Reworking a two-helix minibinder for Tritrichomonas foetus profilin

The target is profilin from Tritrichomonas foetus, which may be shown here as a single domain: MSWVAYLAPIEQVSAGSAIISQQGAHCGHKGDWKANQAEEVNYANIFKNPSSYAGQSLTFGGKKFMVNRALDDMVMAQAGKEGVILQKSKTVIVCAHYVEGQVAGNVSARVDLVVRQLVDNGC

The binder is a 68-residue minibinder, and its starting sequence is: SERAAFERRFGAEMRARLREFLEQLRISRREYGDAAFARDLLPALVRYFRREMAYFREQGEAFERSLQ

Predicted complex (target, then binder):
Amino acid sequence: MSWVAYLAPIEQVSAGSAIISQQGAHCGHKGDWKANQAEEVNYANIFKNPSSYAGQSLTFGGKKFMVNRALDDMVMAQAGKEGVILQKSKTVIVCAHYVEGQVAGNVSARVDLVVRQLVDNGC
Amino acid sequence: SERAAFERRFGAEMRARLREFLEQLRISRREYGDAAFARDLLPALVRYFRREMAYFREQGEAFERSLQ
């Protein structure tokens, strides 16, 4: 199964989604994924010490999102009604961007489902 | 008064998250069908909801510490 195929459940509820390596290398994306390479490297770097990002920010497409959840395997960040969710498996990080009209909890659950599928496949 | 204001906001936020969770269960079950929903998506939704409740618990504990 290709990286892009894994993203189908997230595509249904998000504006954009991606899989990156834990070194920040882009593996694939769907939708309007606006993160640049530096931003994706930063997403990978967050997971080196996620708790240090609570109350900090990350950028997506040059726009600042404030981190409001920073767990060992998952980060959520918001800018108004817009948000970014990052969740790591063993080998990769699943990323999603949602906009007004989309629901953070629904996106988070779809990201978690994809991470579980990746883990089941050795990723 | 600070306690009362906090408790009012906290209660409203918790009720909103519960309503959202219940609606997401209904929508997801309809989209996935009963078997696939129960197997694949429901556990993920429960994990999301548990994370949200833990966050609200931490907020309550932080508020209590701020009163010391």
């Amino acid at each position: 199964m290709s990286w892009v195929a894994y993203l189908a459940p997230i595509e249904q509820v998000s504006a954009g989604s991606a899989i990156i390596s834990q070194q920040g290398a882009h593996c694939g994306h769907k939708g309007d994924w606006k993160a640049n390479q530096a931003e994706e490297v930063n997403y990978a770097n967050i997971f080196k010490n996620p708790s240090s990002y609570a109350g900090q920010s990350l950028t997506f497409g040059g726009k600042k999102f404030m981190v409001n959840r920073a767990l060992d395997d998952m980060v959520m960040a918001q800018a108004g009604k817009e948000g970014v969710i990052l969740q790591k498996s063993k080998t990769v990080i699943v990323c999603a961007h949602y906009v007004e009209g989309q629901v953070a909890g629904n996106v988070s659950a779809r990201v978690d489902l994809v991470v579980r599928q990746l883990v089941d496949n050795g990723c | 008064s600070e306690r009362a204001a906090f408790e009012r906001r906290f209660g409203a936020e918790m009720r909103a998250r519960l309503r959202e969770f219940l609606e997401q269960l209904r929508i997801s079950r309809r989209e996935y069908g009963d078997a696939a929903f129960a197997r694949d998506l429901l556990p993920a939704l429960v994990r999301y909801f548990r994370r949200e409740m833990a966050y609200f618990r931490e907020q309550g504990e932080a508020f209590e510490r701020s009163l010391q």

Both the structures and the effects on binding described below are computed estimates, and none has been tested in the lab.

Would D40W be a predicted step backward for this binder? Asp40 sits in the binder's helix 2, where it makes only slight contact with the target's Leu113.

Prediction: no, a step forward. Trp40 now lies against the target's Leu113, Arg116 and Gln117, although the binder's Arg51 loses its salt bridge with the target's Asp112. The likely reason for the gain is size, since a broad aromatic ring covers more of this patch than a short acid does. D40W is carried forward.

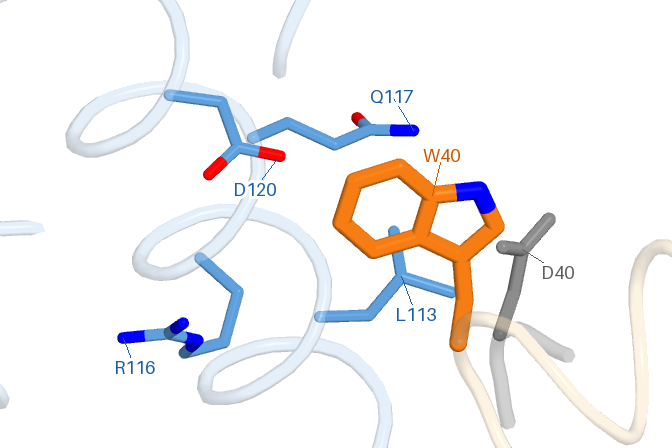
Close-up of D40W, with the old side chain in gray, the new one in orange and the target's Leu113, Arg116, Gln117 and Asp120 in blue. Throughout, dashed lines are the polar contacts of just the one model drawn; the text follows the consensus of the predictions, so the two can differ.

Is the target predicted to be bound less tightly after R39E and Y48T are made together? Both positions are in helix 2. In the best design so far, Arg39 forms a salt bridge with the target's Asp120, and Tyr48 rests against the target's Gly105 and Ser108.

Prediction: yes, much less tightly. The model no longer settles on a reliable placement of the binder, so there are no new contacts to read. R39E would set one negative charge facing another, and Y48T gives up an aromatic ring for a small polar group. Either could do harm, and this candidate can't say which matters more. The best design so far keeps Arg39 and Tyr48.

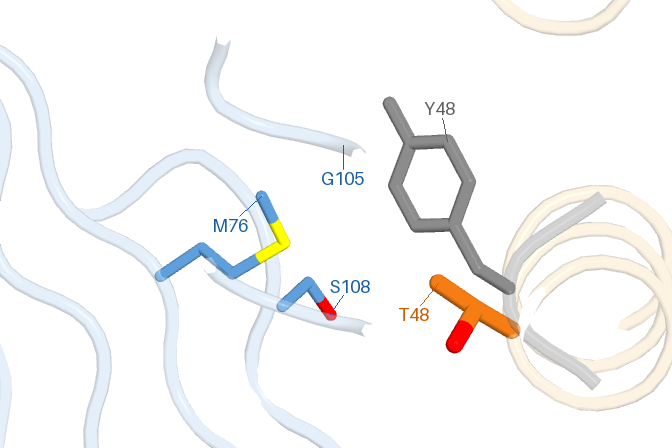
Close-up of Y48T, with the target's Met76, Gly105 and Ser108.

What happens to predicted affinity for the target when Y55H is introduced into the binder? Tyr55, further along helix 2, lies against Arg69 on one of the target's strands.

Prediction: affinity rises. His55 stays in contact with the target's Arg69 and adds a hydrogen bond to it. A smaller, more polar ring probably suits this charged neighbor at least as well as tyrosine does. Y55H joins the best design so far.

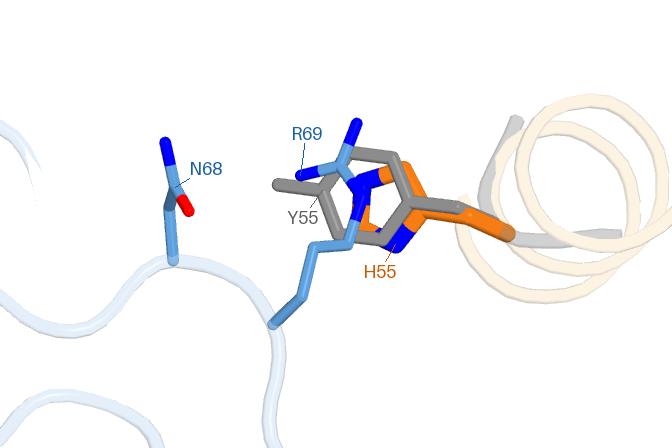
Close-up of Y55H, with the target's Asn68 and Arg69.

After L45S, how well is this binder expected to bind? Leu45 is a helix 2 residue that nestles against Ala109 on a target helix.

Prediction: probably less well than before. Ser45 has only a faint contact with the target's Ala109. Elsewhere, the binder's Gln24 picks up contact with the target's Gly105, while Arg51 loses contact with Met74. The simplest inference is that a small polar side chain gives up nonpolar contact that leucine was supplying. Leu45 stays.

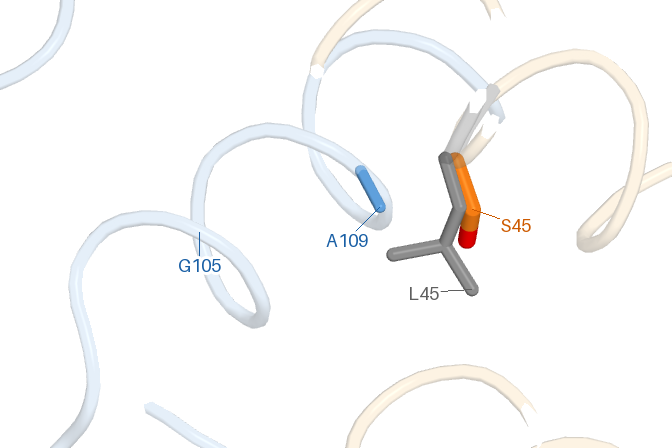
Close-up of L45S, with the target's Gly105 and Ala109.

What is the predicted binding consequence of S28H for the target? Ser28 is in the binder's helix 1, in slight contact with the target's Asn106.

Prediction: strongly reduced binding. That is surprising at close range, because His28 hydrogen-bonds to the target's Asn106 and Arg110 and sits snugly against Asn106. Two contacts vanish elsewhere: the Glu20 side chain's hydrogen bond to the backbone of the target's Gly105, and the Arg39 salt bridge with Asp120. Whether those losses account for so large a drop is unclear. The best design so far keeps Ser28.

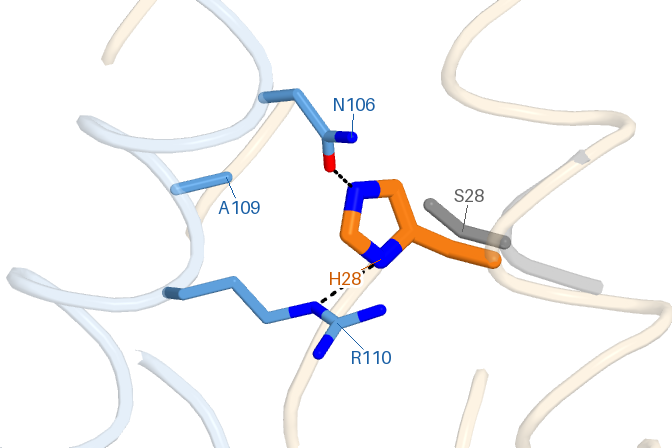
Close-up of S28H, with the target's Asn106, Ala109 and Arg110.

Would Q24R together with R51A be a predicted step backward? Gln24, in helix 1, hydrogen-bonds to the target's Asn106 and lies against it. Arg51, in helix 2, covers the target's Leu71 and Met74 and forms a salt bridge with Asp73.

Prediction: yes, binding worsens, and by a wide margin. The binder loses any dependable position on the target in the model. Alanine has neither the length nor the charge to replace what Arg51 was doing, which is a plausible cause, but Q24R changed at the same time and its share is unknown. Neither substitution is kept.

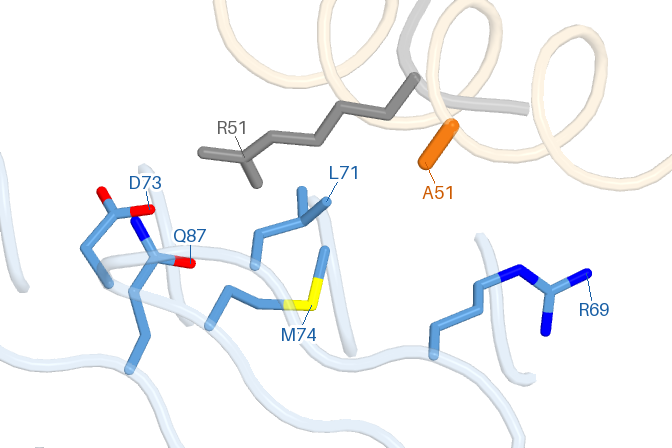
Close-up of R51A, with the target's Arg69, Leu71, Asp73, Met74 and Gln87.

Is the target predicted to be bound less tightly after W40D? This returns position 40 to its original aspartate, now with His55 in place. Trp40 touches the target's Leu113, Arg116 and Gln117.

Prediction: yes, less tightly. Asp40 keeps contact only with the target's Leu113. The binder's Tyr32 loses hydrogen bonds to the target's Gln12 and Arg110, and Arg39 loses its salt bridge with Asp120, while Leu41 gains contact with Ala109. The smaller side chain covers less of the target, which probably contributes. Trp40 stays.

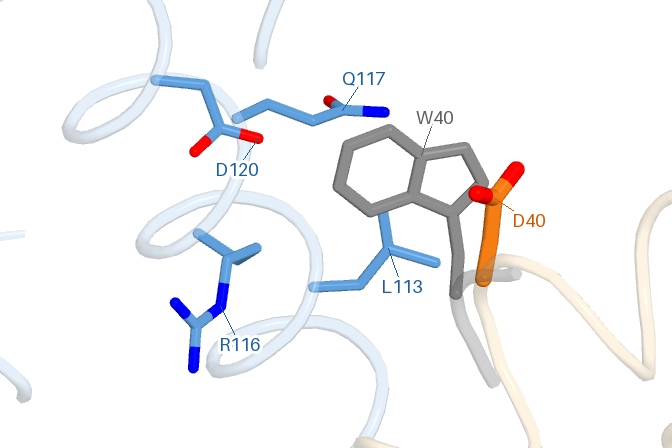
Close-up of W40D, with the target's Leu113, Arg116, Gln117 and Asp120.

What happens to predicted affinity when Q24G, S28H and A38E arrive together? Gln24 hydrogen-bonds to the target's Asn106 and lies against it, Ser28 has a slight contact with the same residue, and Ala38 has no steady contact with the target.

Prediction: affinity rises. His28 now hydrogen-bonds to the target's Asn106 and Arg110 and lies against both. Gly24 keeps a faint contact with Asn106, and Glu38 has no steady contact with the target. Hydrogen bonds from Glu20 and Tyr32 are lost. S28H was predicted to be harmful alone, so its company seems to matter. Glycine at 24 may leave the larger histidine more room, though no candidate separates Q24G from A38E. All three are carried forward.

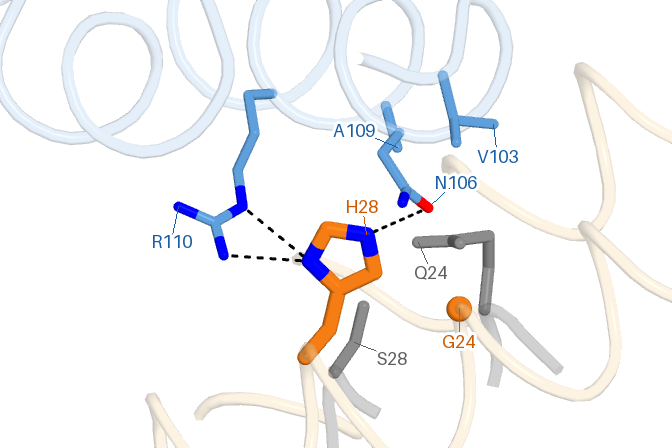
Close-up of S28H and Q24G, with the target's Val103, Asn106, Ala109 and Arg110.

After H28Y and R51H, how well is this binder expected to bind? His28 has the contacts with the target's Asn106 and Arg110 just described, and Arg51 lies along Leu71 and Met74.

Prediction: probably far less well than before. The model offers no trustworthy arrangement of the two proteins. R51H shortens a long, charged side chain, and H28Y swaps one ring for a bulkier one; the blame can't be divided between them. His28 and Arg51 remain.

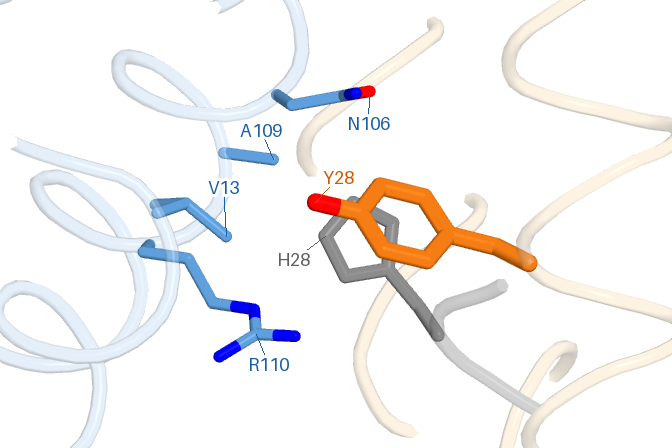
Close-up of H28Y, with the target's Val13, Asn106, Ala109 and Arg110.

What is the predicted binding consequence of combining W40D, A44P and G60A? All three lie in helix 2. Trp40 touches the target's Leu113, Arg116 and Gln117, Ala44 touches Ala109 and Asp112, and Gly60 has no steady contact with the target.

Prediction: essentially unaltered binding. Asp40 keeps only the target's Leu113, Pro44 holds the same two neighbors as Ala44 did, and Ala60 has no steady contact. Tyr48 gains contact with the target's Ala104, while His55 loses its hydrogen bond to Arg69. Gains and losses may offset one another, but the contacts don't settle it. None of the three is adopted.

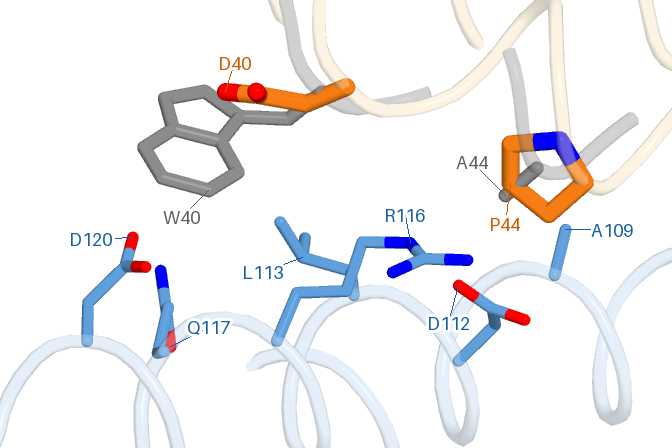
Close-up of W40D and A44P, with the target's Ala109, Asp112, Leu113, Arg116, Gln117 and Asp120.

Would I27L with A44P be a predicted step backward? Ile27, in helix 1, has no steady contact with the target. Ala44 touches the target's Ala109 and Asp112.

Prediction: no, a step forward. Leu27 makes light contact with the target's Val13, Asn106 and Arg110, and Pro44 keeps alanine's neighbors. The binder's Glu31 gains a hydrogen bond to Gln12 and Tyr48 reaches Ala104, while Trp40 loses Gln117 and Arg51 loses Met74. The extra contacts plausibly help, but the credit belongs to the pair. Both substitutions are carried forward.

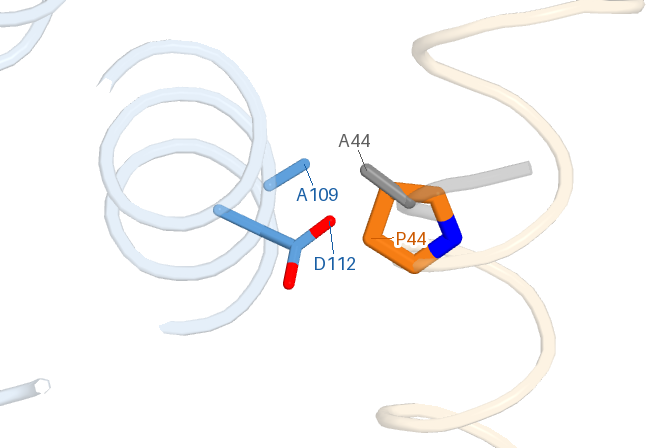
Close-up of A44P, with the target's Ala109 and Asp112.

Is the target predicted to be bound less tightly after W40D, tried alone in this updated design? Trp40 now touches the target's Leu113 and Arg116.

Prediction: no, about equally tightly. Asp40 stays against the target's Leu113, forms a salt bridge with Arg116, and also hydrogen-bonds to Arg116 through its own backbone. The pairing of opposite charges may make up for the lost aromatic surface. With no gain predicted, the best design so far keeps Trp40.

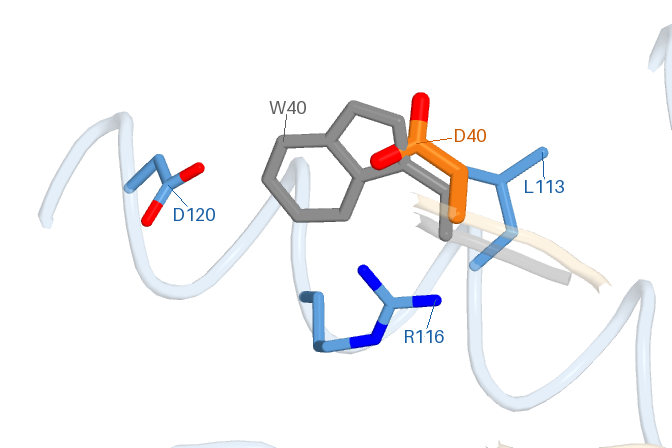
Close-up of W40D, with the target's Leu113, Arg116 and Asp120.

What happens to predicted affinity when L27E and W40H are introduced? Leu27 lightly touches the target's Val13, Asn106 and Arg110, and Trp40 covers Leu113 and Arg116.

Prediction: affinity falls sharply. Glu27 retains only a faint contact with the target's Asn106, and His40 only the contact with Leu113. The binder's His28 loses its hydrogen bond to Asn106 and its contact with Arg110, and Glu31 loses its hydrogen bond to Gln12. Contact shrinks at both edited positions, which fits the drop without showing which edit drives it. Leu27 and Trp40 stay.

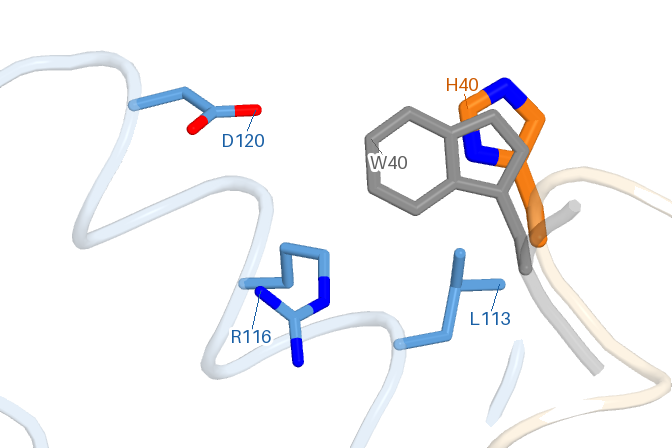
Close-up of W40H, with the target's Leu113, Arg116 and Asp120.

After R47T and Y48Q, how well is this binder expected to bind? These are neighbors in helix 2. Arg47 forms a salt bridge with the target's Asp112, and Tyr48 covers Met76, Ala104, Gly105 and Ser108.

Prediction: probably far less well than before. Once again the modeled complex has no pose that can be relied on. Threonine can't supply the positive charge that pairs with Asp112, and glutamine lacks the aromatic ring. Both losses are likely to hurt, in unknown proportion. Arg47 and Tyr48 stay.

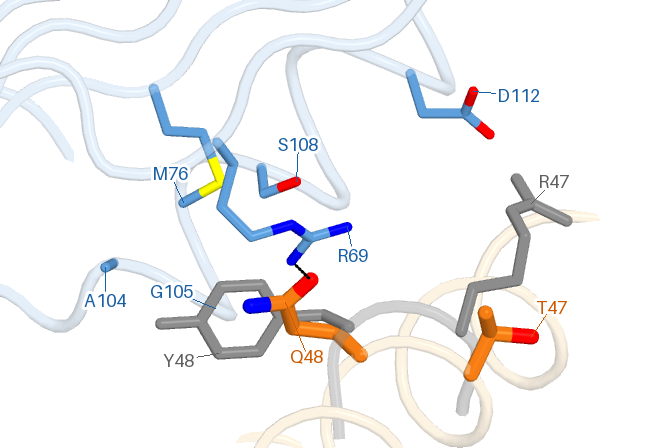
Close-up of Y48Q and R47T, with the target's Arg69, Met76, Ala104, Gly105, Ser108 and Asp112.

What is the predicted binding consequence of L41I for the target? Leu41, in helix 2, sits against the target's Ala109.

Prediction: reduced binding. Ile41 contacts the target's Leu113 instead of Ala109, and the binder's Tyr32 loses its own contact with Leu113. The two side chains are equally greasy and equal in size, so the difference probably comes from shape. Leu41 stays.

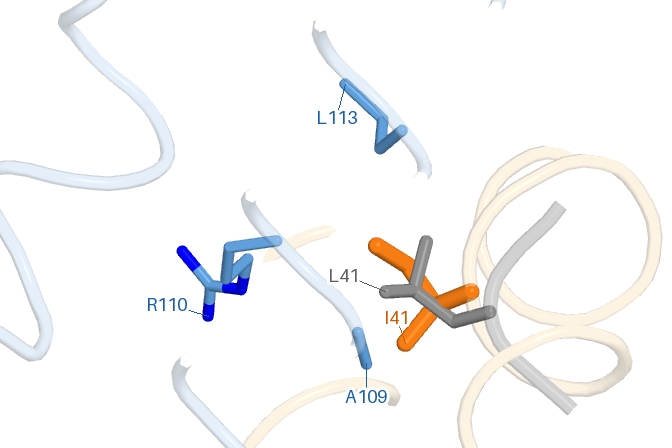
Close-up of L41I, with the target's Ala109, Arg110 and Leu113.

Would E58A be a predicted step backward? Glu58, late in helix 2, has no steady contact with the target.

Prediction: no, more like standing still. Ala58 has no steady contact either, which fits a position that plays little direct part in binding. The best design so far keeps Glu58.

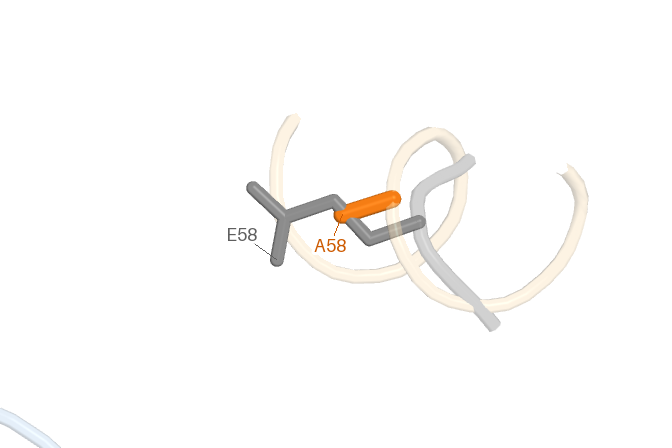
Close-up of E58A, where no target residue is close enough to be drawn.

Is the target predicted to be bound less tightly after F10L and F56L? Phe10 is in helix 1 and Phe56 in helix 2, and neither has a steady contact with the target.

Prediction: no, more tightly. Leu10 and Leu56 have no steady contact with the target either, so the contacts offer no explanation. An effect within the binder itself is possible, but that is a guess. Both substitutions are carried forward.

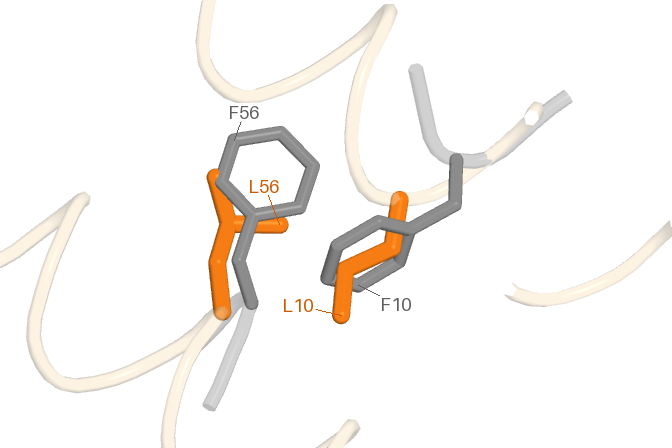
Close-up of F10L and F56L, where no target residue is close enough to be drawn.

That candidate is the overall best. It combines F10L, Q24G, I27L, S28H, A38E, D40W, A44P, Y55H and F56L, and it is predicted to bind far better than the starting design. Its sequence is: SERAAFERRLGAEMRARLREFLEGLRLHRREYGDAAFERWLLPPLVRYFRREMAHLREQGEAFERSLQ

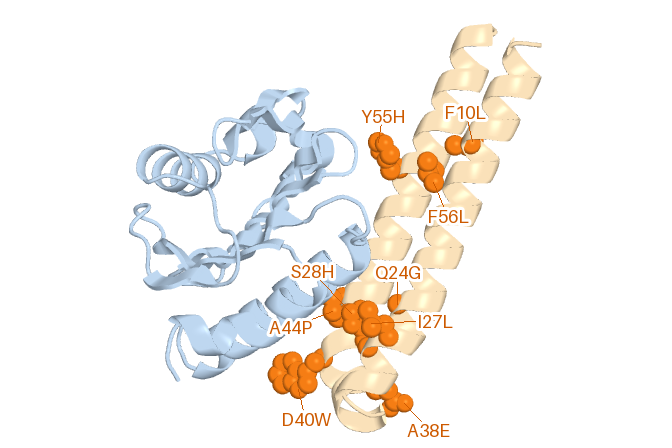
The whole final complex, with the target in pale blue, the binder in pale orange and the side chains that differ from the start as orange spheres.

What does this target want from a binder? The predictions favor a helix 2 that lays nonpolar side chains along the target helix containing Ala109 and Leu113. Leucine is the better choice at 41 and 45: isoleucine at 41 and serine at 45 each weaken predicted binding on their own. Position 48 appears to need a large aromatic residue over Met76, Ala104, Gly105 and Ser108. Threonine and glutamine both accompany a predicted collapse there, though each came with a second edit.

Around that strip, opposite charges should meet. Arg47 faces the target's Asp112, Glu31 faces Arg110 and Glu52 faces Arg69; the two glutamates were never varied, so their value is inferred from contacts alone. Arg51 looks worth keeping for its reach over Leu71, since alanine and histidine both appear in pairs with much weaker predicted binding. An acid at 39, facing Asp120, is best avoided, with the same caution about paired edits. At 55, histidine is predicted to beat tyrosine beside Arg69.

Other positions depend on their surroundings. Tryptophan at 40 is predicted to help early, yet aspartate does about as well in the predictions once the rest of the design has changed. Histidine at 28 is predicted to hurt beside Gln24 but appears in a better-predicted design with Gly24 and Glu38. Leucine at 27 and proline at 44 improve the prediction as a pair, while glutamate at 27 appears only in a pair predicted to bind far worse. Positions such as 10 and 56 are a reminder that residues without steady target contact can shift a prediction for reasons the contacts don't reveal.